# Reading a minibinder's interface with a DUF3303 domain-containing protein

The starting design is an 87-residue minibinder that lays its second and third helices against a DUF3303 domain-containing protein. All structures and binding outcomes here are computed predictions, not experimental measurements.

Target sequence: MPKFYVTWQLNPQWTPATPEERVKLWLSLLEMVKPDIKAGKAKDWGCVPGEACGYTIREDASEVELFTALLRWMPYVNFQVKPILTVEQTEESIKKAVAAAQAK

Starting binder: SRAMQRRMEELLAEARGLLAKMEVIKAKPERTKAEEAEFERLDDEQHAVLLEFYWIVQGAPSLSPKEEEIFKEFKRVSLKAPPLAAQ

In silico complex, binder last:
Amino acid sequence: MPKFYVTWQLNPQWTPATPEERVKLWLSLLEMVKPDIKAGKAKDWGCVPGEACGYTIREDASEVELFTALLRWMPYVNFQVKPILTVEQTEESIKKAVAAAQAK
Amino acid sequence: SRAMQRRMEELLAEARGLLAKMEVIKAKPERTKAEEAEFERLDDEQHAVLLEFYWIVQGAPSLSPKEEEIFKEFKRVSLKAPPLAAQ
Repeated sequence: MPKFYVTWQLNPQWTPATPEERVKLWLSLLEMVKPDIKAGKAKDWGCVPGEACGYTIREDASEVELFTALLRWMPYVNFQVKPILTVEQTEESIKKAVAAAQAK
Repeated sequence: SRAMQRRMEELLAEARGLLAKMEVIKAKPERTKAEEAEFERLDDEQHAVLLEFYWIVQGAPSLSPKEEEIFKEFKRVSLKAPPLAAQ
């Protein structure tokens, strides 16, 4: 299952001006995170205290499925996505590259 | 452009209509399963309207003063009915 390192930030253009509305928005957005954690799609999730940003480690079958899931938070949240490998996958990729370079 | 302004105005009107329908259901002290399903359908529709509006704004190099006014009003309307968490 592909893994993704995702960072997120509240979108300032869509963040409410009043504290009460900001709390309502936060709680609504967080409720959508909980099912993804339960389903194992969000393997880790974190919010930086005092900042409107954080990260999540995602497992989704493809970039399309990941983006479809992330649309649920837009436009309130901006995302950056990087595919990542496990230690084992990184090792395998290096070994394959060495083998390919030695083949003639 | 005038086509972009007209589309933003259409989306604002649609968002207001969806909000009004959702508020009617939300105001009920007890809701049937059919009413809960209709609310979820309306919420999905509202989110689609929200995303189209967002992509228009993100795709525009600049907004005219009128478009800025529409954008401000659209944000105000949309924040009154944020997405509900799934159960």

On binder helix 2, His47 hydrogen-bonds to the target backbone at Leu71 and Met74, while Leu50, Leu51 and Tyr54 together cover target Trp14, Met74, Pro75 and Tyr76. On helix 3, Phe71, Phe74 and Lys75 gather around target Trp14, and Leu79 and Pro83 rest against target Tyr76.

Each variant mutates the parent, the best binder up to that point.

## Phenylalanine in place of Leu51, isoleucine in place of Phe71, glutamine in place of Lys75

What happens to binding with these mutations?

Prediction: It weakens, so the parent stays. In the parent, Leu51 touches target Met74, while Phe71 and Lys75 engage target Gln13 and Trp14. The variant cannot be placed reliably, so which contacts survive is unknown.

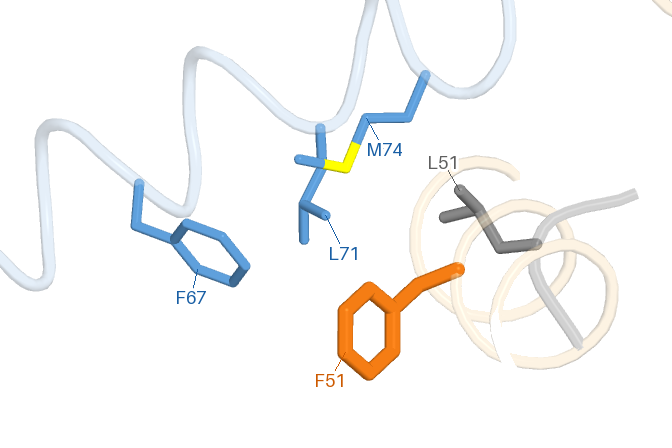
Phenylalanine in place of Leu51, with the old side chain gray, the new one orange and target Phe67, Leu71 and Met74 blue. Dashes in these pictures mark polar contacts in a single prediction; the description keeps to bonds found in a majority of the models.

## Threonine in place of both Ile70 and Pro83

Would ordering this variant give a better binder?

Prediction: Yes, a better binder is expected, and it becomes the parent. Pro83 gives up its contact with target Tyr76, and neither threonine touches the target consistently, so contacts do not explain the gain. Removing proline may let helix 3 settle more favorably.

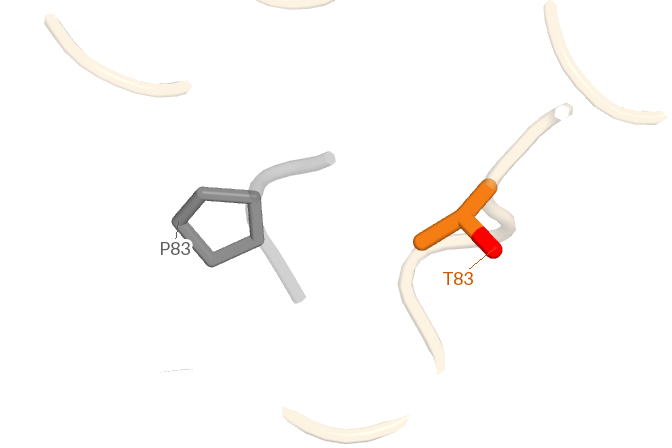
Threonine in place of Pro83, with the old binder laid onto the new pose.

## Serine in place of Lys75, alanine in place of Ser78

How does this variant's affinity compare with the parent's?

Prediction: It falls far short and is dropped. The parent's Lys75 hydrogen-bonds to the backbone of target Gln13 and lies against target Trp14, while Ser78 only grazes target Tyr76. No dependable arrangement emerges for the variant, but serine may be too short to stand in for lysine.

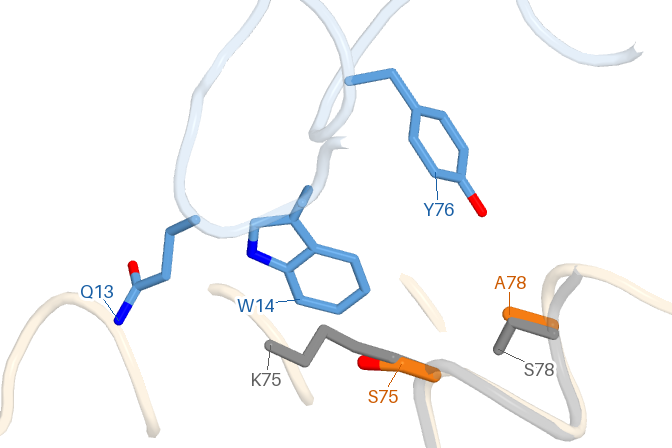
Serine in place of Lys75 and alanine in place of Ser78, laid onto the parent's pose beside target Gln13, Trp14 and Tyr76.

## Glutamine in place of Glu73, alanine in place of Ser78

What do these mutations do to affinity?

Prediction: They lower it, and the parent stays. Binder position 73 makes no lasting target contact either way, and Ala78 brushes target Tyr76 as serine does. The contacts leave this loss unexplained.

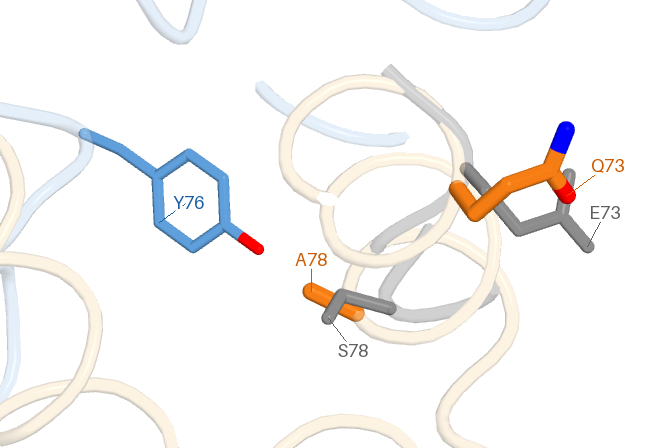
Alanine in place of Ser78 and glutamine in place of Glu73, with target Tyr76.

## Phenylalanine in place of Leu50, isoleucine in place of Phe74, methionine in place of Leu79

For binding, is this an improvement or a regression?

Prediction: A large regression, so it is discarded. In the parent, Leu50 and Phe74 both press on target Trp14, and Leu79 meets target Pro16 and Tyr76. The variant's placement is uncertain. All the replacements are hydrophobic, which suggests that shape matters too.

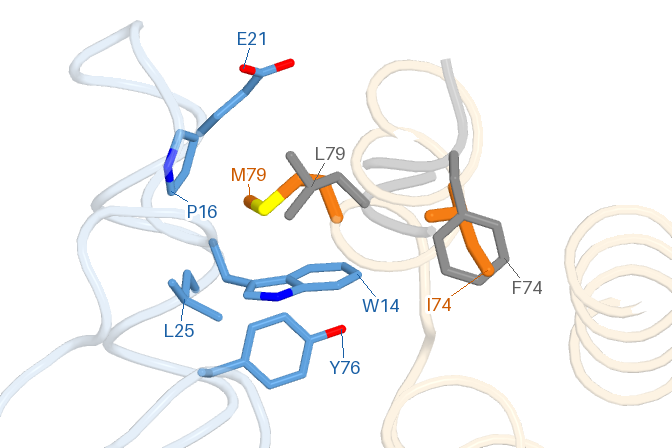
Methionine in place of Leu79 and isoleucine in place of Phe74, with target Trp14, Pro16 and Tyr76.

## Lysine in place of Arg76, leucine in place of Pro82

Would you expect these mutations to destabilize the complex?

Prediction: No, it is likely much more stable, and both are carried forward. Binder position 76 stays out of steady contact, but Leu82, unlike proline, nestles against target Ser28 and Tyr76. Nearby, binder Ser78 gains a hydrogen bond to target Tyr76, Leu79 reaches target Leu25, and Ala86 meets target Ser28. Leucine plausibly adds nonpolar surface and regularizes the helix, though it is not tested alone.

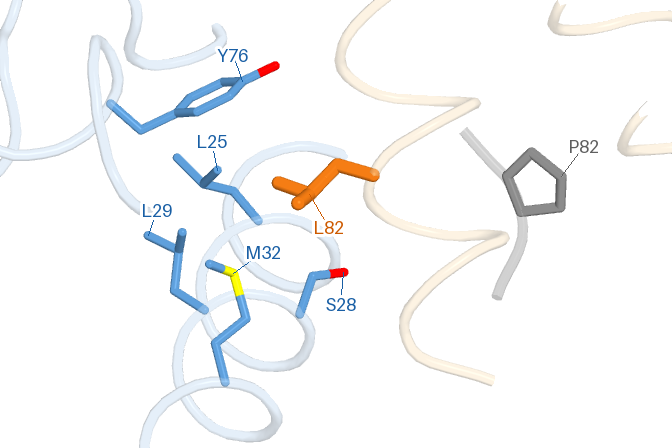
Leucine in place of Pro82, with the old binder laid onto the new pose near target Leu25, Ser28 and Tyr76.

## Glutamine in place of Lys75, histidine in place of Leu82

What happens to binding if we adopt this pair?

Prediction: It gets much weaker, so the parent stays. Gln75 preserves lysine's contacts with target Gln13 and Trp14. His82 remains against target Tyr76 and trades packing for a hydrogen bond at target Ser28. That bond may not repay the cost of partly burying a polar ring.

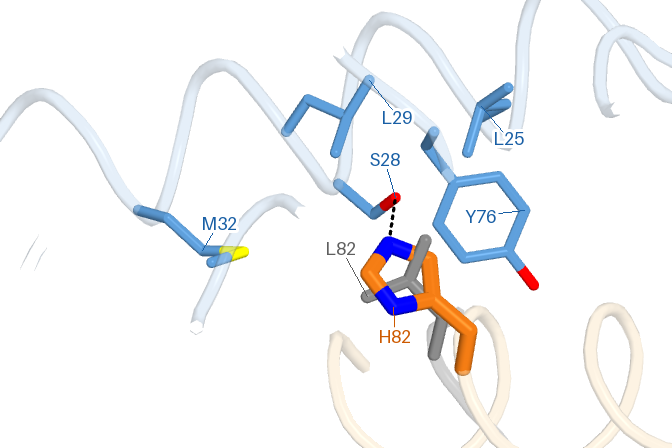
Histidine in place of Leu82, with target Leu25, Ser28 and Tyr76.

## Alanine in place of Gly59, proline in place of both Leu82 and Thr83

Would this variant be a better binder to order?

Prediction: No, a far worse one is expected, and it is dropped. Binder position 59 stays off the target. Pro82 loses target Tyr76 and only skims Ser28, while binder Leu79 leaves target Glu21 and Leu25. Although Pro83 reaches target Met32 and Tyr76, consecutive prolines probably distort the helix.

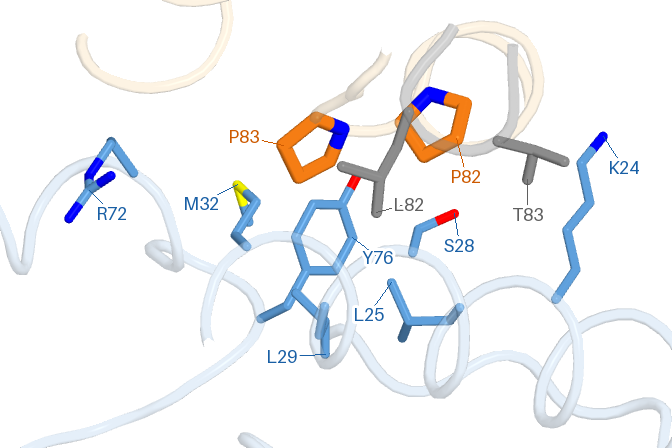
Proline in place of Leu82 and Thr83, with target Ser28, Met32 and Tyr76.

## Isoleucine in place of both Tyr54 and Leu82, threonine in place of Leu79

How does this variant measure up to the parent in affinity?

Prediction: It falls far below the parent, which stays. Ile54 loses target Met74, and Ile82 shifts from target Ser28 to Met32. Thr79 hydrogen-bonds to target Tyr76 but gives up Pro16 and Glu21. All three replacements branch close to the backbone, which may suit these helices poorly.

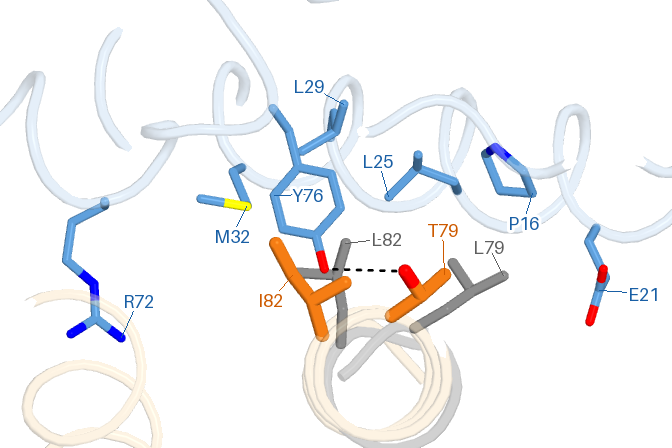
Isoleucine in place of Leu82 and threonine in place of Leu79, with target Pro16, Leu25, Met32 and Tyr76.

## Serine in place of His47, leucine in place of Phe53, phenylalanine in place of Leu82

What does this combination do to affinity?

Prediction: It lowers it sharply and is not kept. Ser47 loses histidine's hydrogen bonds to the target backbone and its contact with target Arg72. Leu53 still touches target Trp14, and Phe82 spreads onto target Leu25, Leu29 and Met32. The lost anchor may outweigh that broader packing.

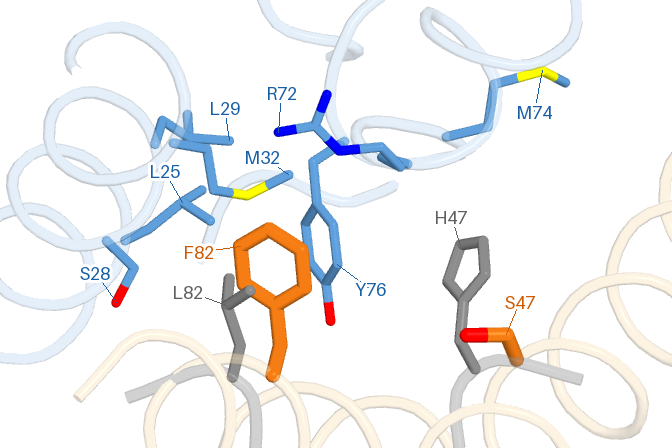
Phenylalanine in place of Leu82 and serine in place of His47, with target Leu29, Met32, Arg72 and Met74.

## Proline in place of both Leu82 and Thr83

Does binding improve or regress with this pair alone?

Prediction: It regresses greatly, and the parent stays. Pro82 again loses target Tyr76 and binder Leu79 leaves target Glu21 and Leu25, while Pro83 finds target Met32. With binder Gly59 untouched, the prolines alone suffice for a large predicted loss.

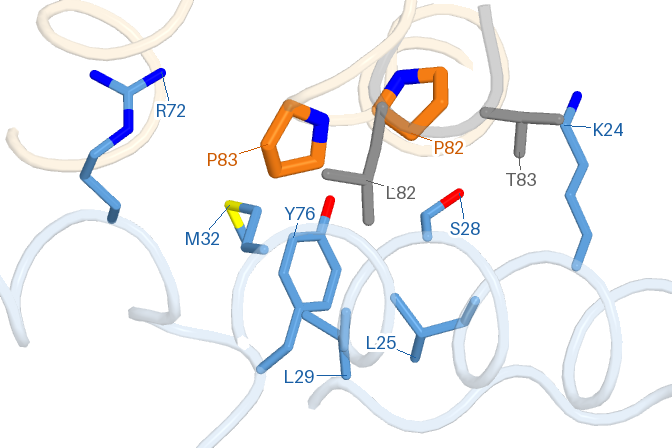
Proline in place of Leu82 and Thr83, with target Lys24, Ser28, Met32 and Tyr76.

## Phenylalanine in place of Leu51, tyrosine in place of Phe53, glutamate in place of Val57

Should these mutations destabilize the complex?

Prediction: Yes, probably severely, so none is kept. Phe51 adds target Leu71 and Glu57 hydrogen-bonds to target Trp14, but binder positions 53 and 54 both lose that tryptophan. Binder His47 also loses its bond to target Met74, suggesting that helix 2 sits less well.

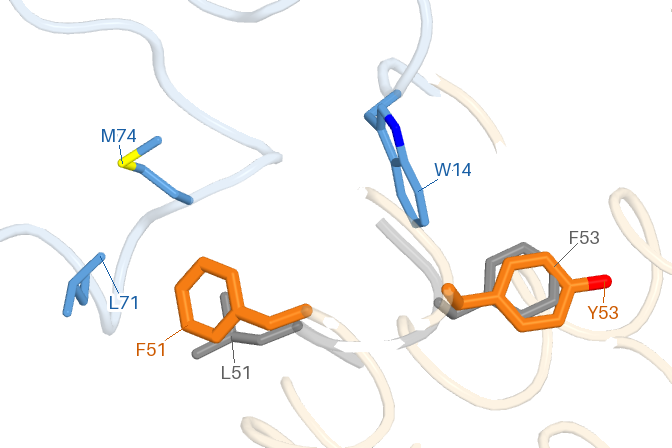
Phenylalanine in place of Leu51 and tyrosine in place of Phe53, with target Trp14, Leu71 and Met74.

## Arginine in place of Ser78, proline in place of Thr83

What becomes of binding with these mutations?

Prediction: It weakens greatly, and the parent stays. Arg78 merely brushes target Tyr76, losing serine's hydrogen bond. Pro83 leans on target Lys24, but binder Leu79 loses target Leu25 and His47 its bond to target Met74. Arginine's bulk, proline's rigidity or both could be responsible.

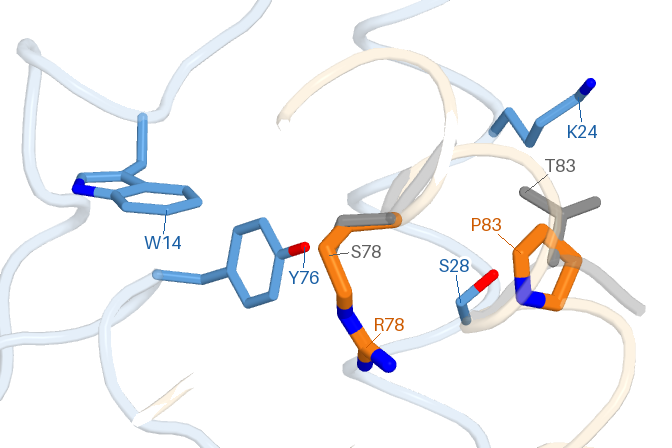
Arginine in place of Ser78 and proline in place of Thr83, with target Trp14, Lys24, Ser28 and Tyr76.

## Glutamine in place of Val57, leucine in place of Ser78

Would ordering this pair yield a better binder?

Prediction: No, a worse one is expected, so the parent stays. Gln57, like valine, makes only glancing contact. Leu78 cannot keep the hydrogen bond to target Tyr76, and binder Phe71 and Leu79 lose target Gln13 and Pro16, respectively. The larger side chain may nudge helix 3 aside.

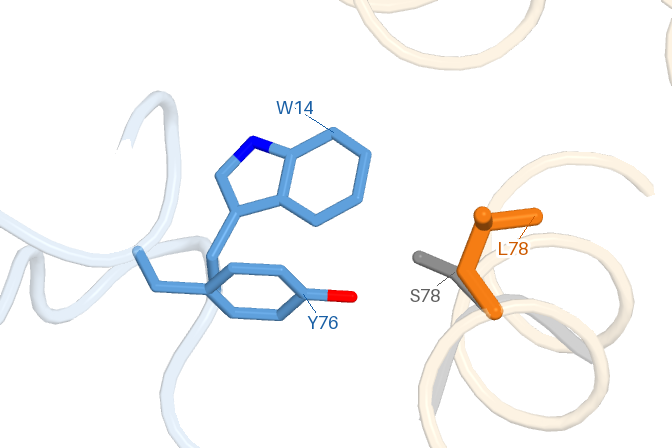
Leucine in place of Ser78, with target Trp14 and Tyr76.

## Glutamate in place of His47, tyrosine in place of Leu79

Where does this variant's affinity stand against the parent's?

Prediction: Far behind, and it is discarded. Glu47 hardly reaches target Leu71 and Arg72, and a carboxylate cannot donate hydrogen bonds to backbone carbonyls as histidine can. Tyr79 swaps target Glu21 and Leu25 for Trp14 and Tyr76, bonding to the tryptophan's backbone. These new contacts apparently do not compensate.

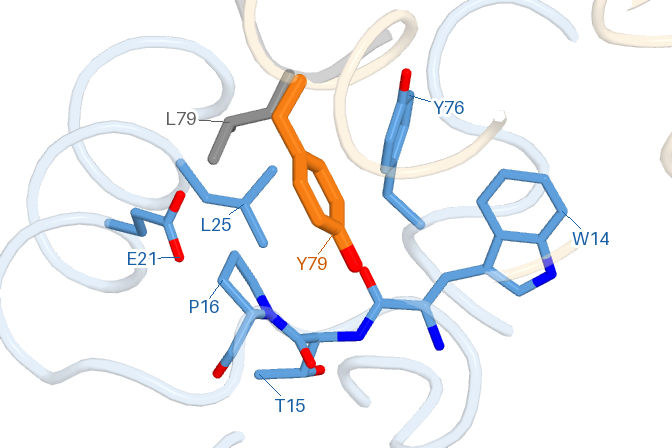
Tyrosine in place of Leu79, with target Trp14, Pro16 and Tyr76.

## Arginine in place of Gln46, histidine in place of Tyr54, alanine in place of Ser78

What effect do these mutations have on affinity?

Prediction: They raise it, and this variant becomes the parent. Binder position 46 makes no steady contact either way. His54 gives up target Met74 but stays against Trp14 and Pro75, adding a hydrogen bond to the tryptophan. Ala78 loses serine's bond to target Tyr76. The histidine's bond may drive the gain, but no variant isolates it.

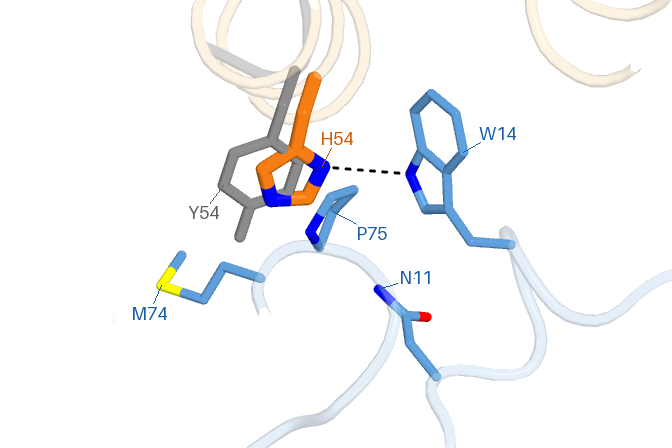
Histidine in place of Tyr54, with target Asn11, Trp14, Met74 and Pro75.

## Isoleucine in place of Leu50, valine in place of Leu51, phenylalanine in place of Leu79

Is this a step forward or back for binding?

Prediction: A large step back, so the parent stays. Ile50 keeps target Trp14 and Pro75, and Phe79 adds target Pro16. However, the shorter Val51 scarcely reaches target Met74, and binder His47 loses target Arg72. A poorer fit along helix 2 is one possible cause.

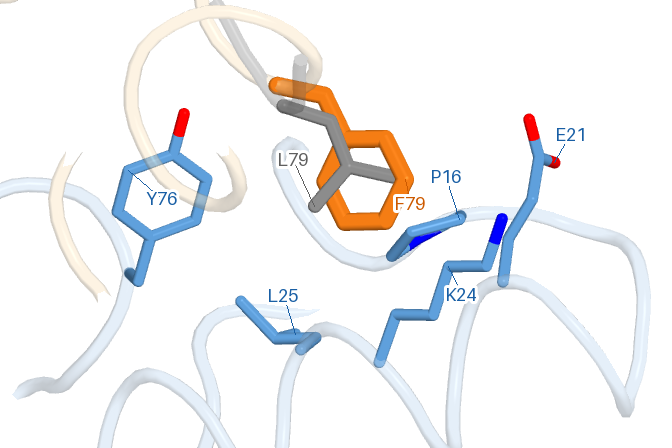
Phenylalanine in place of Leu79, with target Pro16, Glu21 and Leu25.

## Arginine in place of Phe71, lysine in place of Leu79

Would you expect this pair to destabilize the complex?

Prediction: Yes, probably by a wide margin, and it is dropped. The parent's Phe71 covers target Gln13 and Trp14, and its Leu79 lies against target Glu21 and Leu25. No trustworthy arrangement emerges for the variant, but charged groups likely substitute poorly for this nonpolar packing.

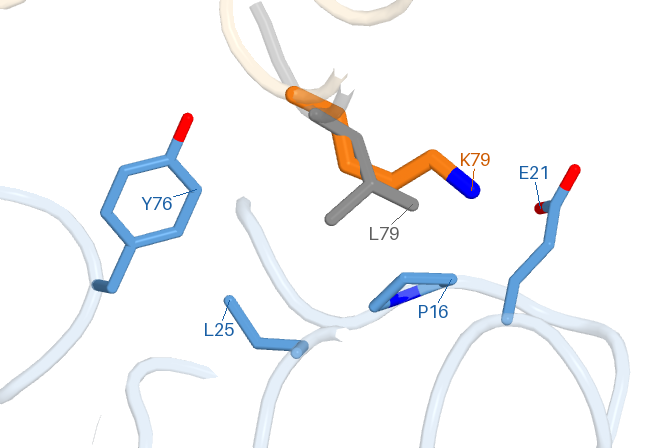
Lysine in place of Leu79, with target Pro16, Glu21, Leu25 and Tyr76.

## The resulting design

The best design overall: SRAMQRRMEELLAEARGLLAKMEVIKAKPERTKAEEAEFERLDDERHAVLLEFHWIVQGAPSLSPKEEETFKEFKKVALKALTLAAQ

It carries Arg46, His54, Thr70, Lys76, Ala78, Leu82 and Thr83. Its interface is modelled with confidence, and it is predicted to bind far better than the starting design.

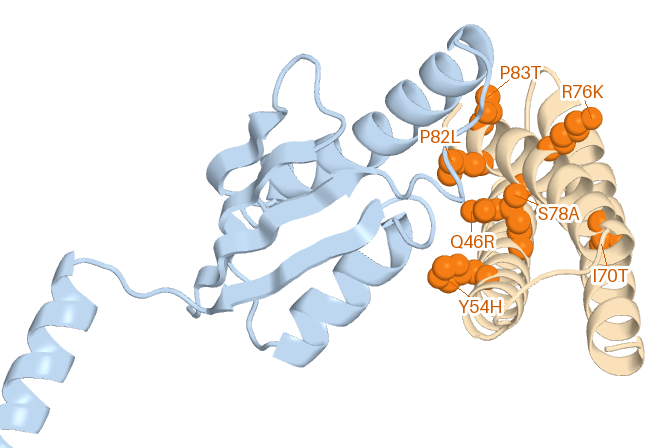
The final complex, with the target pale blue, the binder pale orange and side chains that differ from the start as orange spheres.

## What this target wants from a binder

The predictions favor a binder that surrounds target Trp14, covers the loop from Met74 to Tyr76, and reaches the helix bearing Leu25 and Ser28. Because every variant combines mutations, preferences at single positions are inferences.

On binder helix 2, they favor histidine at 47 to hydrogen-bond to the target backbone, leucines at 50 and 51 for hydrophobic packing, and Phe53 and His54 as rings against target Trp14.

On binder helix 3, they favor phenylalanines at 71 and 74, a long hydrogen-bond donor such as lysine at 75, and leucines at 79 and 82. Position 78 seems to want a small residue: serine's hydrogen bond is dispensable, though alanine appears in both gains and losses.

The predictions argue against proline at binder positions 82 and 83, bulk at 78, charge at 71 and 79, and serine or glutamate at 47. They also discourage exchanging the interface leucines for aromatic or beta-branched residues, even when the exchange adds contacts.